A binder at this site had to cope with exposed strand edges alongside a helix on which nonpolar side chains were interspersed with charges of both signs. The target was a Bet v I/Major latex protein domain-containing protein from Pentapetalae, possibly a single domain of it, and the binder was a 121-residue nanobody. All structures and binding outcomes here were model predictions, and experiments might show otherwise.

Target sequence: MALAIQSTEISGDGGAGTISQINFAEGSQVKFIKNRVDELDEKNFWFKYSLIEGDGMMDKLENITYEVKLESTADGGSINKMTSTYHTKGDFVLTEEEIRAGKEKVLAMYKVGEAYLLQNPDAYA

Starting nanobody: QVQLQESGGGLEQPGGSLRLSCATSGVTVSDTIVGWYRQAPGKQRELVATFLRGGMILYADFVEGRFTISRDNAKNTVYLQMNGLRPEDTAVYYCHAEKFIDDDTVSYNYWGQGTQVTVSS

Predicted structure:
């Protein structure tokens, strides 16, 4: 199943507070996602952004926040250290089964955000 | 040890086709994020197309249906079929693999040496 990005809409200058909506082509599993840049520390290769809307997000969630630290390796590659934090609506609590069931979709949405919100992971390779 | 080796680049005319190959070792292409990025002179490296985990495929917006990513699990090889080439597709194309460890919180990124694609104007 393909996720083909059709268009993007950006509000902001790319720094904290920037909102990015990514629309997918018809037939994709996901219609759109909306991300917000929370914090950038390019000097330390650290980035924080949130998935705030879109059908890639579980129903109980208000948002998912991604915090990413990038480190170079001696062989010319890099390491991503990524933490995702699920922020639920009201008093909802996710079970381990719900988290496991949504994991691959959440990781896919993280990769979309990484590619279009962050200045491309190859800048750190 | 992970190794990625690209081939298939070259010079083409607008509207032409090329097929890139990425031979991999040290990863299993059916189980990893593996795909293609490109970098034009003076620009940042950008995603072209990649397999994600769970059988999903992501294409960048500029692909516009012209490129198709595929893989041969028996040969541990990933391909990029490039049709309808345009001058703006001129770039070094890199194979990329990302392997997750530690409960999917840490991942390692690996890159090939790149293959040059040049589309005349």
């Amino acid at each position: 199943m393909a996720l083909a990005i059709q268009s993007t809409e950006i509000s902001g200058d790319g720094g904290a507070g920037t909102i990015s909506q990514i629309n997918f082509a018809e037939g994709s599993q996901v219609k759109f996602i909306k991300n917000r840049v929370d914090e950038l520390d390019e000097k330390n290769f650290w980035f924080k952004y949130s998935l705030i809307e879109g059908d890639g997000m579980m129903d109980k969630l208000e948002n998912i926040t991604y915090e990413v630290k990038l480190e170079s390796t001696a062989d010319g590659g890099s390491i991503n250290k990524m933490t995702s934090t699920y922020h639920t609506k009201g008093d909802f609590v996710l079970t381990e089964e719900e988290i496991r069931a949504g994991k691959e979709k959440v990781l896919a949405m993280y990769k979309v955000g990484e590619a279009y919100l962050l200045q491309n992971p190859d800048a750190y390779a | 040890q992970v190794q990625l080796q690209e081939s298939g680049g070259g010079l083409e005319q607008p509207g032409g086709s090329l097929r890139l190959s990425c031979a991999t070792s040290g990863v299993t292409v059916s189980d990893t994020i593996v795909g293609w990025y490109r970098q034009a002179p003076g620009k940042q490296r950008e995603l072209v197309a990649t397999f994600l985990r769970g059988g999903m495929i992501l294409y960048a917006d500029f692909v516009e249906g012209r490129f198709t990513i595929s893989r041969d699990n028996a040969k541990n090889t990933v391909y990029l079929q490039m049709n309808g080439l345009r001058p703006e597709d001129t770039a070094v194309y890199y194979c990329h693999a990302e392997k997750f460890i530690d409960d999917d919180t840490v991942s390692y990124n690996y890159w090939g040496q790149g293959t040059q694609v040049t589309v005349s104007s």

Residues were numbered sequentially along each chain, without an antibody numbering scheme. Each step applied one or more swaps to the reference, meaning the best design up to that point.

Step 1 combined T32->V in CDR1, I57->T in CDR2 and D104->E in CDR3, and came out about level with the starting design. Neither residue at binder position 32 held a steady contact. T57 preserved the backbone hydrogen bonds to target M1 and L3 but stopped packing against A2. The new glutamate kept the salt bridge to target K103 while losing contact with L107. The swaps were not retained.

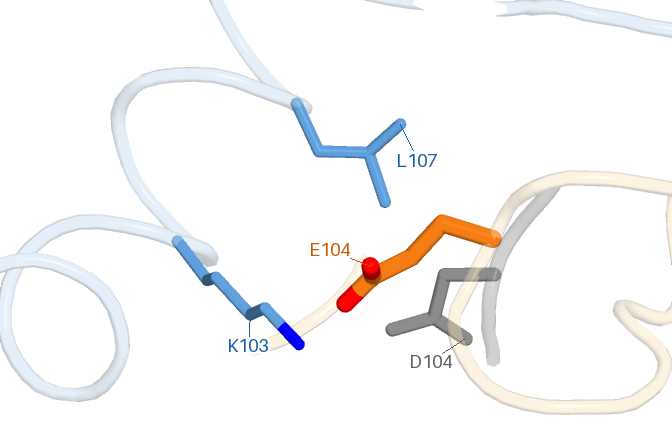
The D104->E swap beside target K103 and L107, with the old side chain gray, the new one orange and target residues blue. The close-ups each come from a single predicted structure, whose polar contacts are dashed; the discussion ignores those that don't recur across predictions.

Step 2, T105->D in CDR3, left the score essentially unchanged and was not kept. Both residues bonded to target M82 through the backbone, an interaction that needs no particular side chain. Nearby, binder D103 gained a salt bridge to target K103, with no evident net benefit.

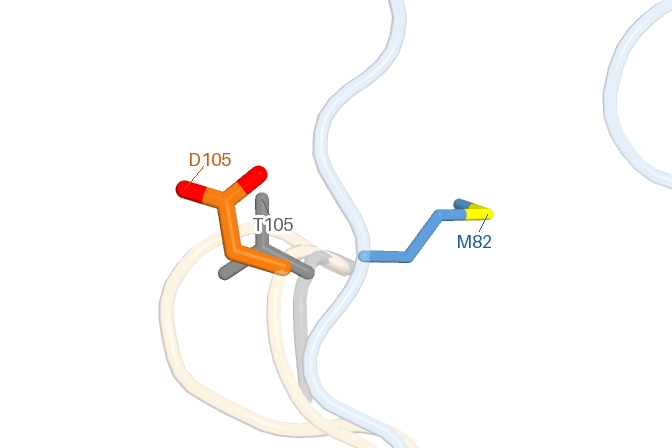
The T105->D swap with target M82.

Step 3 paired M56->Y with Y59->F in CDR2, and the design was superior by the score. Methionine had rested against target L3 and A108; the broader tyrosine also reached M1 and K105. F59 maintained the backbone pairing with target L3 and I5 but lost contact with A2. Elsewhere, binder G55 gained a backbone bond to target M1, and binder D103 a salt bridge to target K103. A ring spanning strand and helix plausibly helped, although neither swap was tested alone. Both entered the reference.

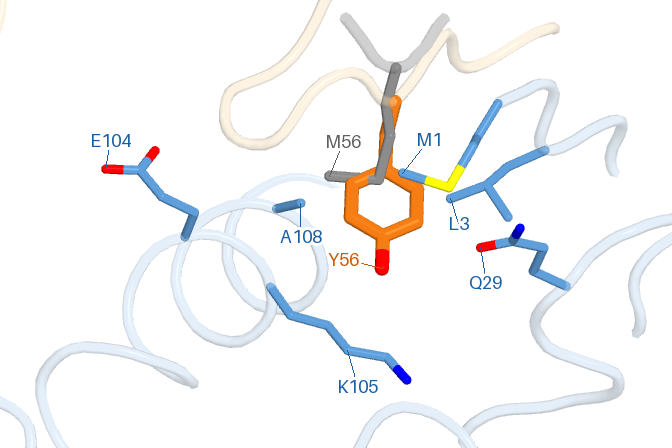
The M56->Y swap among target M1, L3, Q29, E104, K105 and A108.

With G54->V in CDR2 and N109->H in CDR3, step 4 came out behind in the prediction. Valine replaced glycine's backbone hydrogen bond to target E104 with packing. Histidine kept the backbone bond to target S78 and a hydrogen bond to N80, but lost the side-chain bond to S78. Trading polar interactions for bulk may have been costly at either position, and both swaps were dropped.

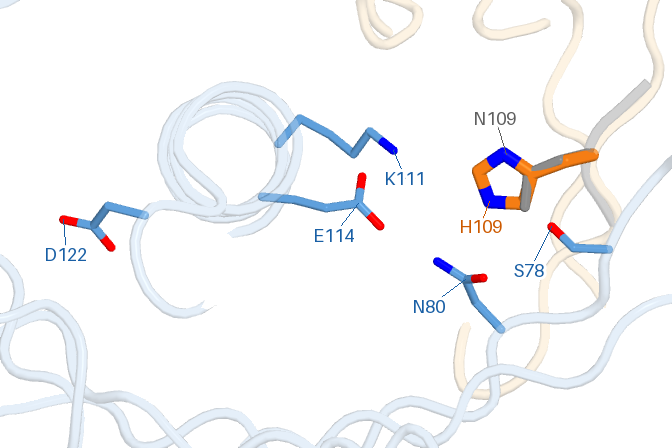
The N109->H swap near target S78, N80, K111, E114 and D122.

Step 5 introduced T105->K in CDR3 and roughly tied with the reference, which stayed in place. The backbone bond to target M82 persisted. Since neither an acid nor a base had mattered here, this position appeared to work mainly through its main chain.

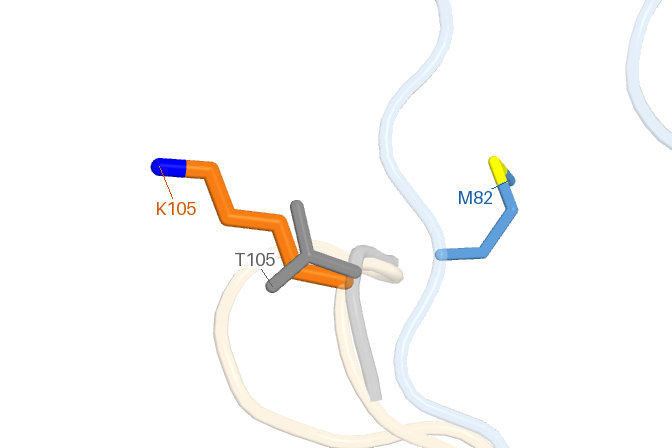
The T105->K swap with target M82.

Step 6, comprising L52->M and G54->N in CDR2 and D103->E in CDR3, was inferior by the score. M52 added target L107 to the helix contacts that leucine had made. However, N54 lost the backbone bond to target E104, and binder E103 lost one to target K103 while keeping its salt bridge. Binder G55 and Y56 also let go of target M1 and A108, respectively, suggesting a disturbed CDR2 loop. The reference stood.

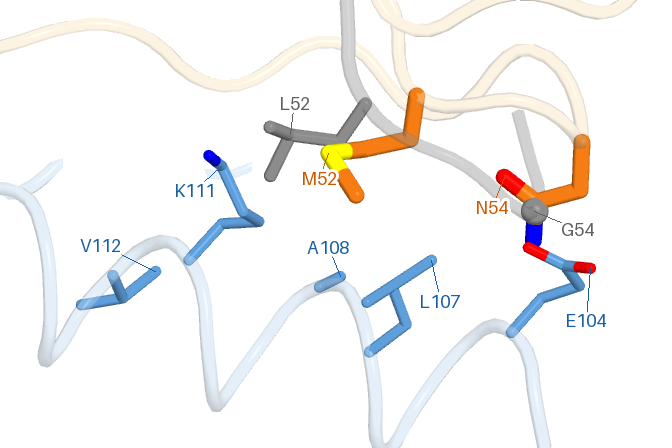
The L52->M and G54->N swaps against target E104, L107, A108, K111 and V112.

In step 7, I33->N in CDR1 came out ahead in the prediction and was carried forward. Isoleucine had pressed against target K111, whereas asparagine only grazed it. Binder Y56 gained contact with target E104, and binder S107 a hydrogen bond to target N80. A polar neighbor may have suited the charged lysine better, but the contacts offered no firm explanation.

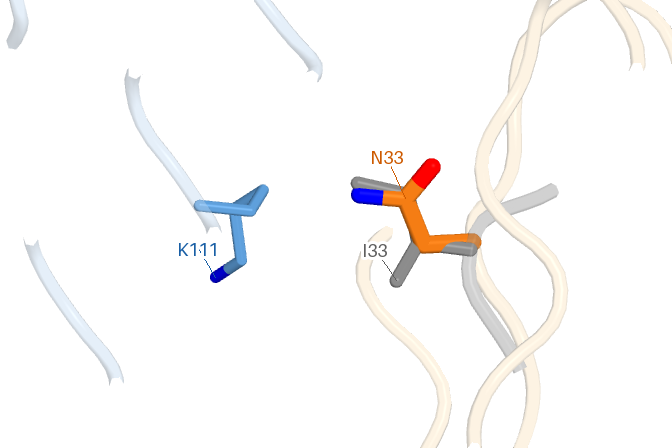
The I33->N swap beside target K111.

Step 8 brought together F59->T in CDR2 with Y108->R and N109->K in CDR3, and proved superior by the score. T59 gave up packing against target A4 but preserved the strand pairing. Where tyrosine had met only target I79, R108 also reached T73 and formed a salt bridge with D75. K109 kept the backbone bond to target S78 and paired with E114 and D122, despite lying near the like charge of K111. Matching these acidic groups was a likely source of the gain, though the swaps were not separated. All three joined the reference, in which framework Q44 also hydrogen-bonded to target N120.

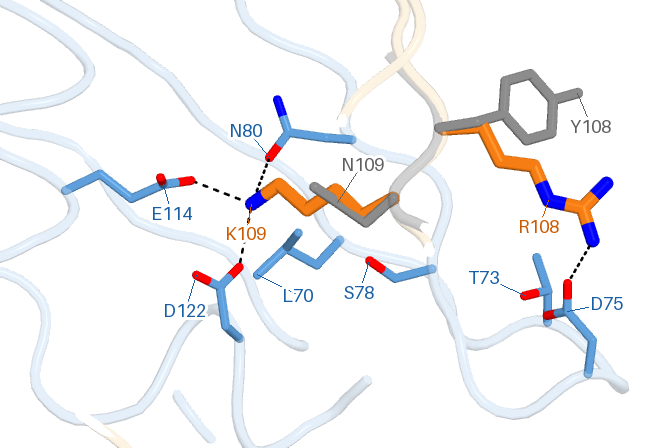
The N109->K and Y108->R swaps among target L70, T73, D75, S78, N80, E114 and D122.

Step 9, R53->Y in CDR2, fell behind in the prediction and was discarded. Tyrosine lay against target E104 and L107 as arginine had, but could not reproduce the salt bridge to E104, so packing alone seemed insufficient. The distant bond from binder Q44 to target N120 also disappeared.

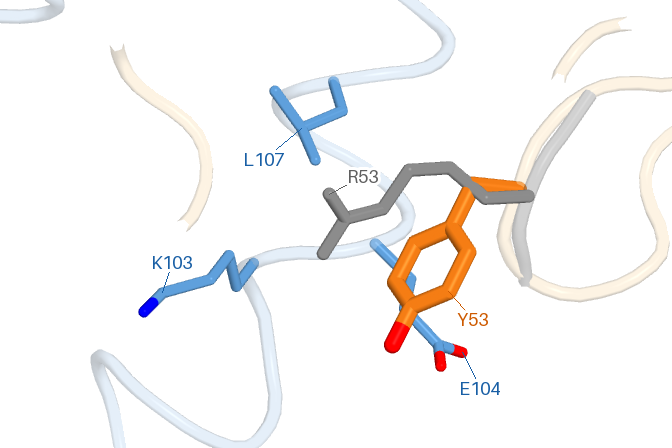
The R53->Y swap near target K103, E104 and L107.

In step 10, the CDR2 swaps R53->E and G55->D gave a design inferior by the score. E53 made only marginal contact with target E104 and L107, as might be expected when an acid replaces a base opposite another acid. D55 retained the backbone bond to target M1. Neither swap was kept.

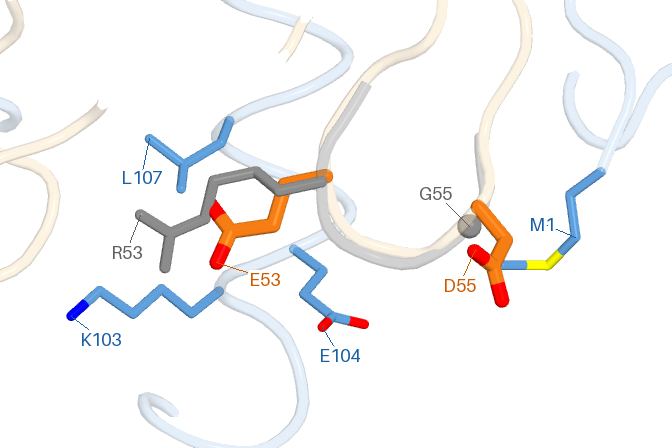
The R53->E and G55->D swaps with target M1, K103, E104 and L107.

Step 11 made the swap R53->K, which came out behind the reference in the prediction. Although still positive, lysine scarcely reached target E104 and lost both the salt bridge and the contact with L107. Arginine stayed, its longer reach and flat guanidinium group apparently supplying something that charge alone did not.

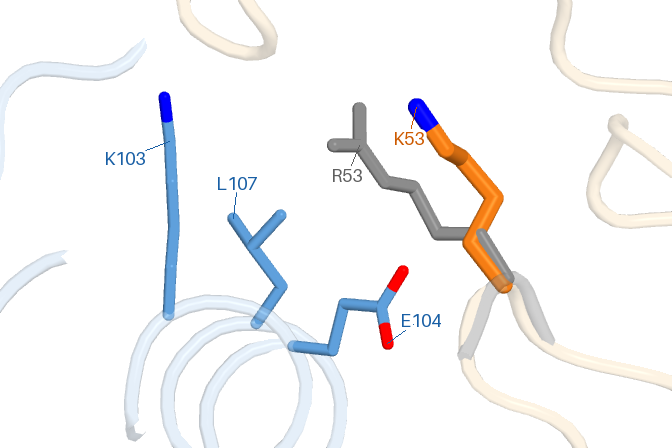
The R53->K swap near target K103, E104 and L107.

Step 12 tested L58->Y in CDR2, and by the score it was inferior. Leucine had occupied a nonpolar patch formed by target L3, I5 and V112. Tyrosine gained packing and a hydrogen bond with target Y116 but left L3. The aliphatic side chain probably fitted this junction of strand and helix better, and it was retained.

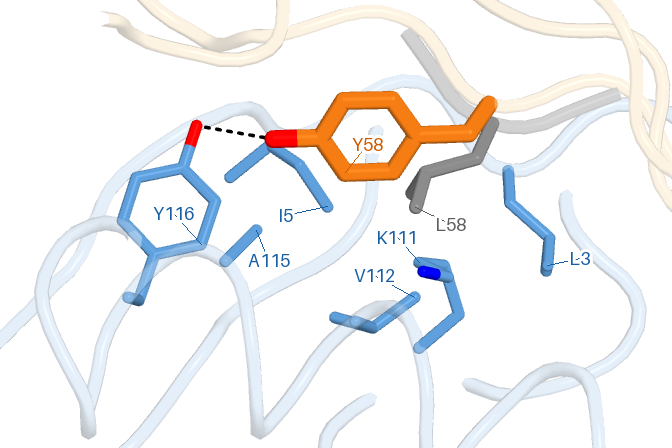
The L58->Y swap among target L3, I5, K111, V112, A115 and Y116.

Step 13 coupled R53->V in CDR2 to S107->E in CDR3 and finished behind in the prediction. The glutamate added a hydrogen bond to target N80 and a salt bridge to K111. Valine, however, lost the bridge to target E104 and the contact with L107, and binder D103 lost its bridge to target K103. These losses may have masked any benefit from the glutamate; both swaps were set aside.

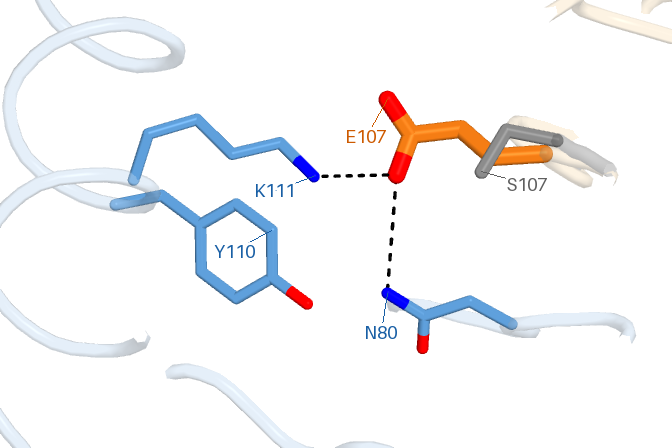
The S107->E swap with target N80, Y110 and K111.

For step 14, G55->V and I57->Y in CDR2 accompanied D104->F in CDR3, and the result was inferior by the score. V55 and Y57 kept their backbone bonds and added packing at the target's N terminus, while F104 touched target K103 and L107 as aspartate had. Binder R53, though unchanged, lost its salt bridge to target E104, perhaps because nearby bulk shifted the loop. The reference was unaltered.

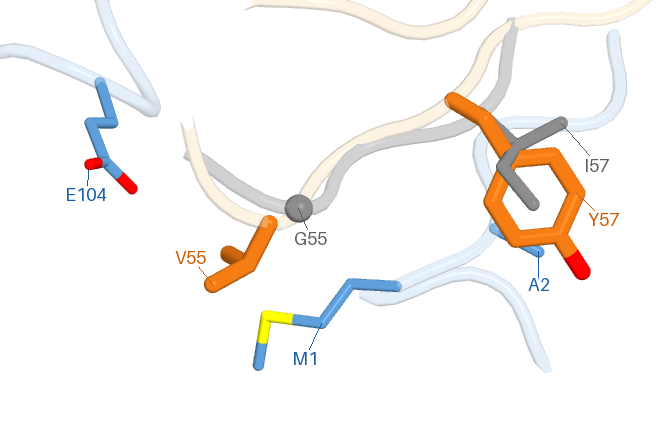
The I57->Y and G55->V swaps beside target M1, A2 and E104.

Step 15 combined L52->V and G54->Y in CDR2 with K109->M in CDR3, and came out far behind in the prediction. V52 still met target A108 and K111, and Y54 leaned on target E104, which lost its bridge to binder R53. Methionine preserved lysine's backbone bond and packing but could not pair with target E114 or D122. Losing charge pairs in both loops could account for the large drop, and nothing was carried forward.

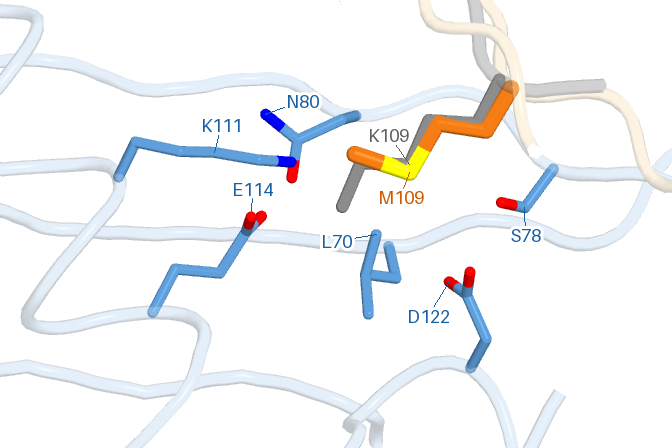
The K109->M swap among target L70, S78, N80, K111, E114 and D122.

With G55->N and I57->V in CDR2 and E98->G in CDR3, step 16 was inferior by the score and was not adopted. The backbone bonds to target M1 and L3 survived. Glycine removed the salt bridge to target K111, which instead hydrogen-bonded to binder Y37. That neutral partner may have been a poor substitute for the carboxylate.

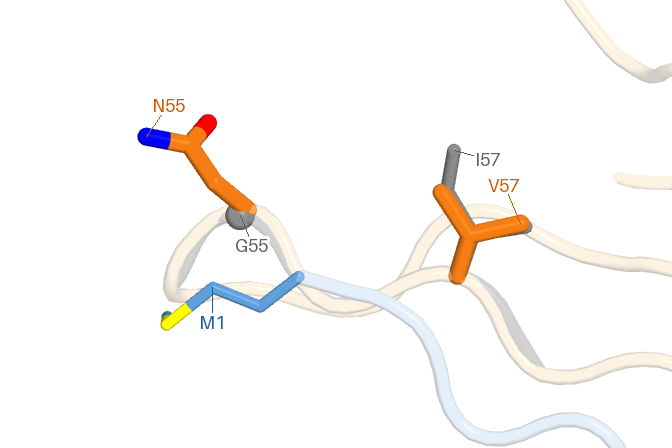
The I57->V and G55->N swaps with target M1.

Step 17 introduced L52->Q and G55->L in CDR2 with S107->Y in CDR3, and came out behind in the prediction. Q52 kept its helix packing and bonded to the backbone of target L107, L55 added contact with target E104, and Y107 hydrogen-bonded to target Y110 and E114. These gains did not explain the outcome, although burying a polar amide in place of leucine may have carried a cost. The bond from binder Q44 to target N120 was lost, but it had vanished with many unrelated swaps.

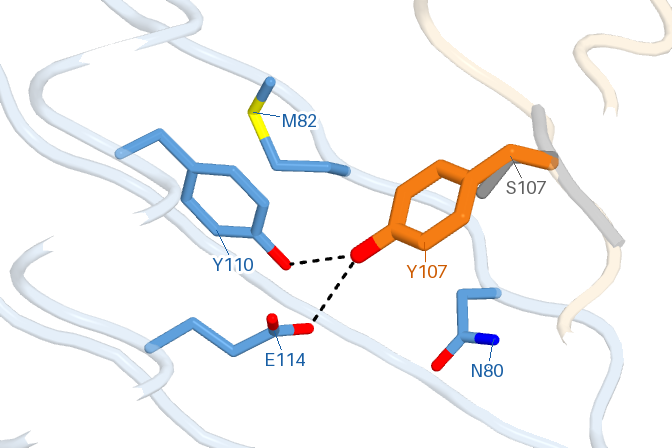
The S107->Y swap near target N80, M82, Y110 and E114.

The best design overall was the reference established in step 8, far superior to the start by the score and with a confidently predicted interface. Its net changes were I33->N, M56->Y, Y59->T (by way of phenylalanine), Y108->R and N109->K.

Final nanobody: QVQLQESGGGLEQPGGSLRLSCATSGVTVSDTNVGWYRQAPGKQRELVATFLRGGYILTADFVEGRFTISRDNAKNTVYLQMNGLRPEDTAVYYCHAEKFIDDDTVSRKYWGQGTQVTVSS

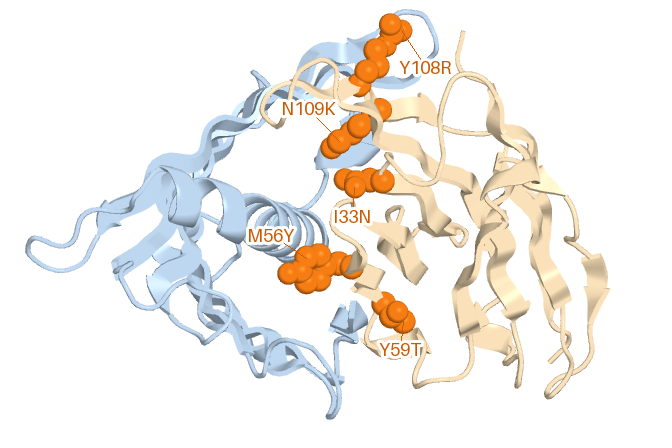
The whole final complex, with the target pale blue, the binder pale orange and side chains differing from the start as orange spheres.

Overall, the predictions favored a binder that paired its backbone with the target's strand edges, using positions 55, 57 and 59 against target M1, L3 and I5, and positions 105, 107 and 109 against target M82, N80 and S78. Binder positions 59 and 105 tolerated varied side chains. For packing, the favored design placed leucines at 52 and 58 on nonpolar patches and a tyrosine at 56 between strand and helix, while polar asparagine was preferred to isoleucine at 33.

Around this core, the predictions favored complementary charges: binder R53 opposite target E104, binder E98 and D103 opposite target K111 and K103, binder R108 opposite target D75, and binder K109 opposite target E114 and D122. They argued against replacing R53, even with lysine, or enlarging L58 to tyrosine. On the weaker evidence of combined swaps, they also disfavored replacing the binder's L52, putting side chains on G54 or G55, and removing the charge at 98 or 109.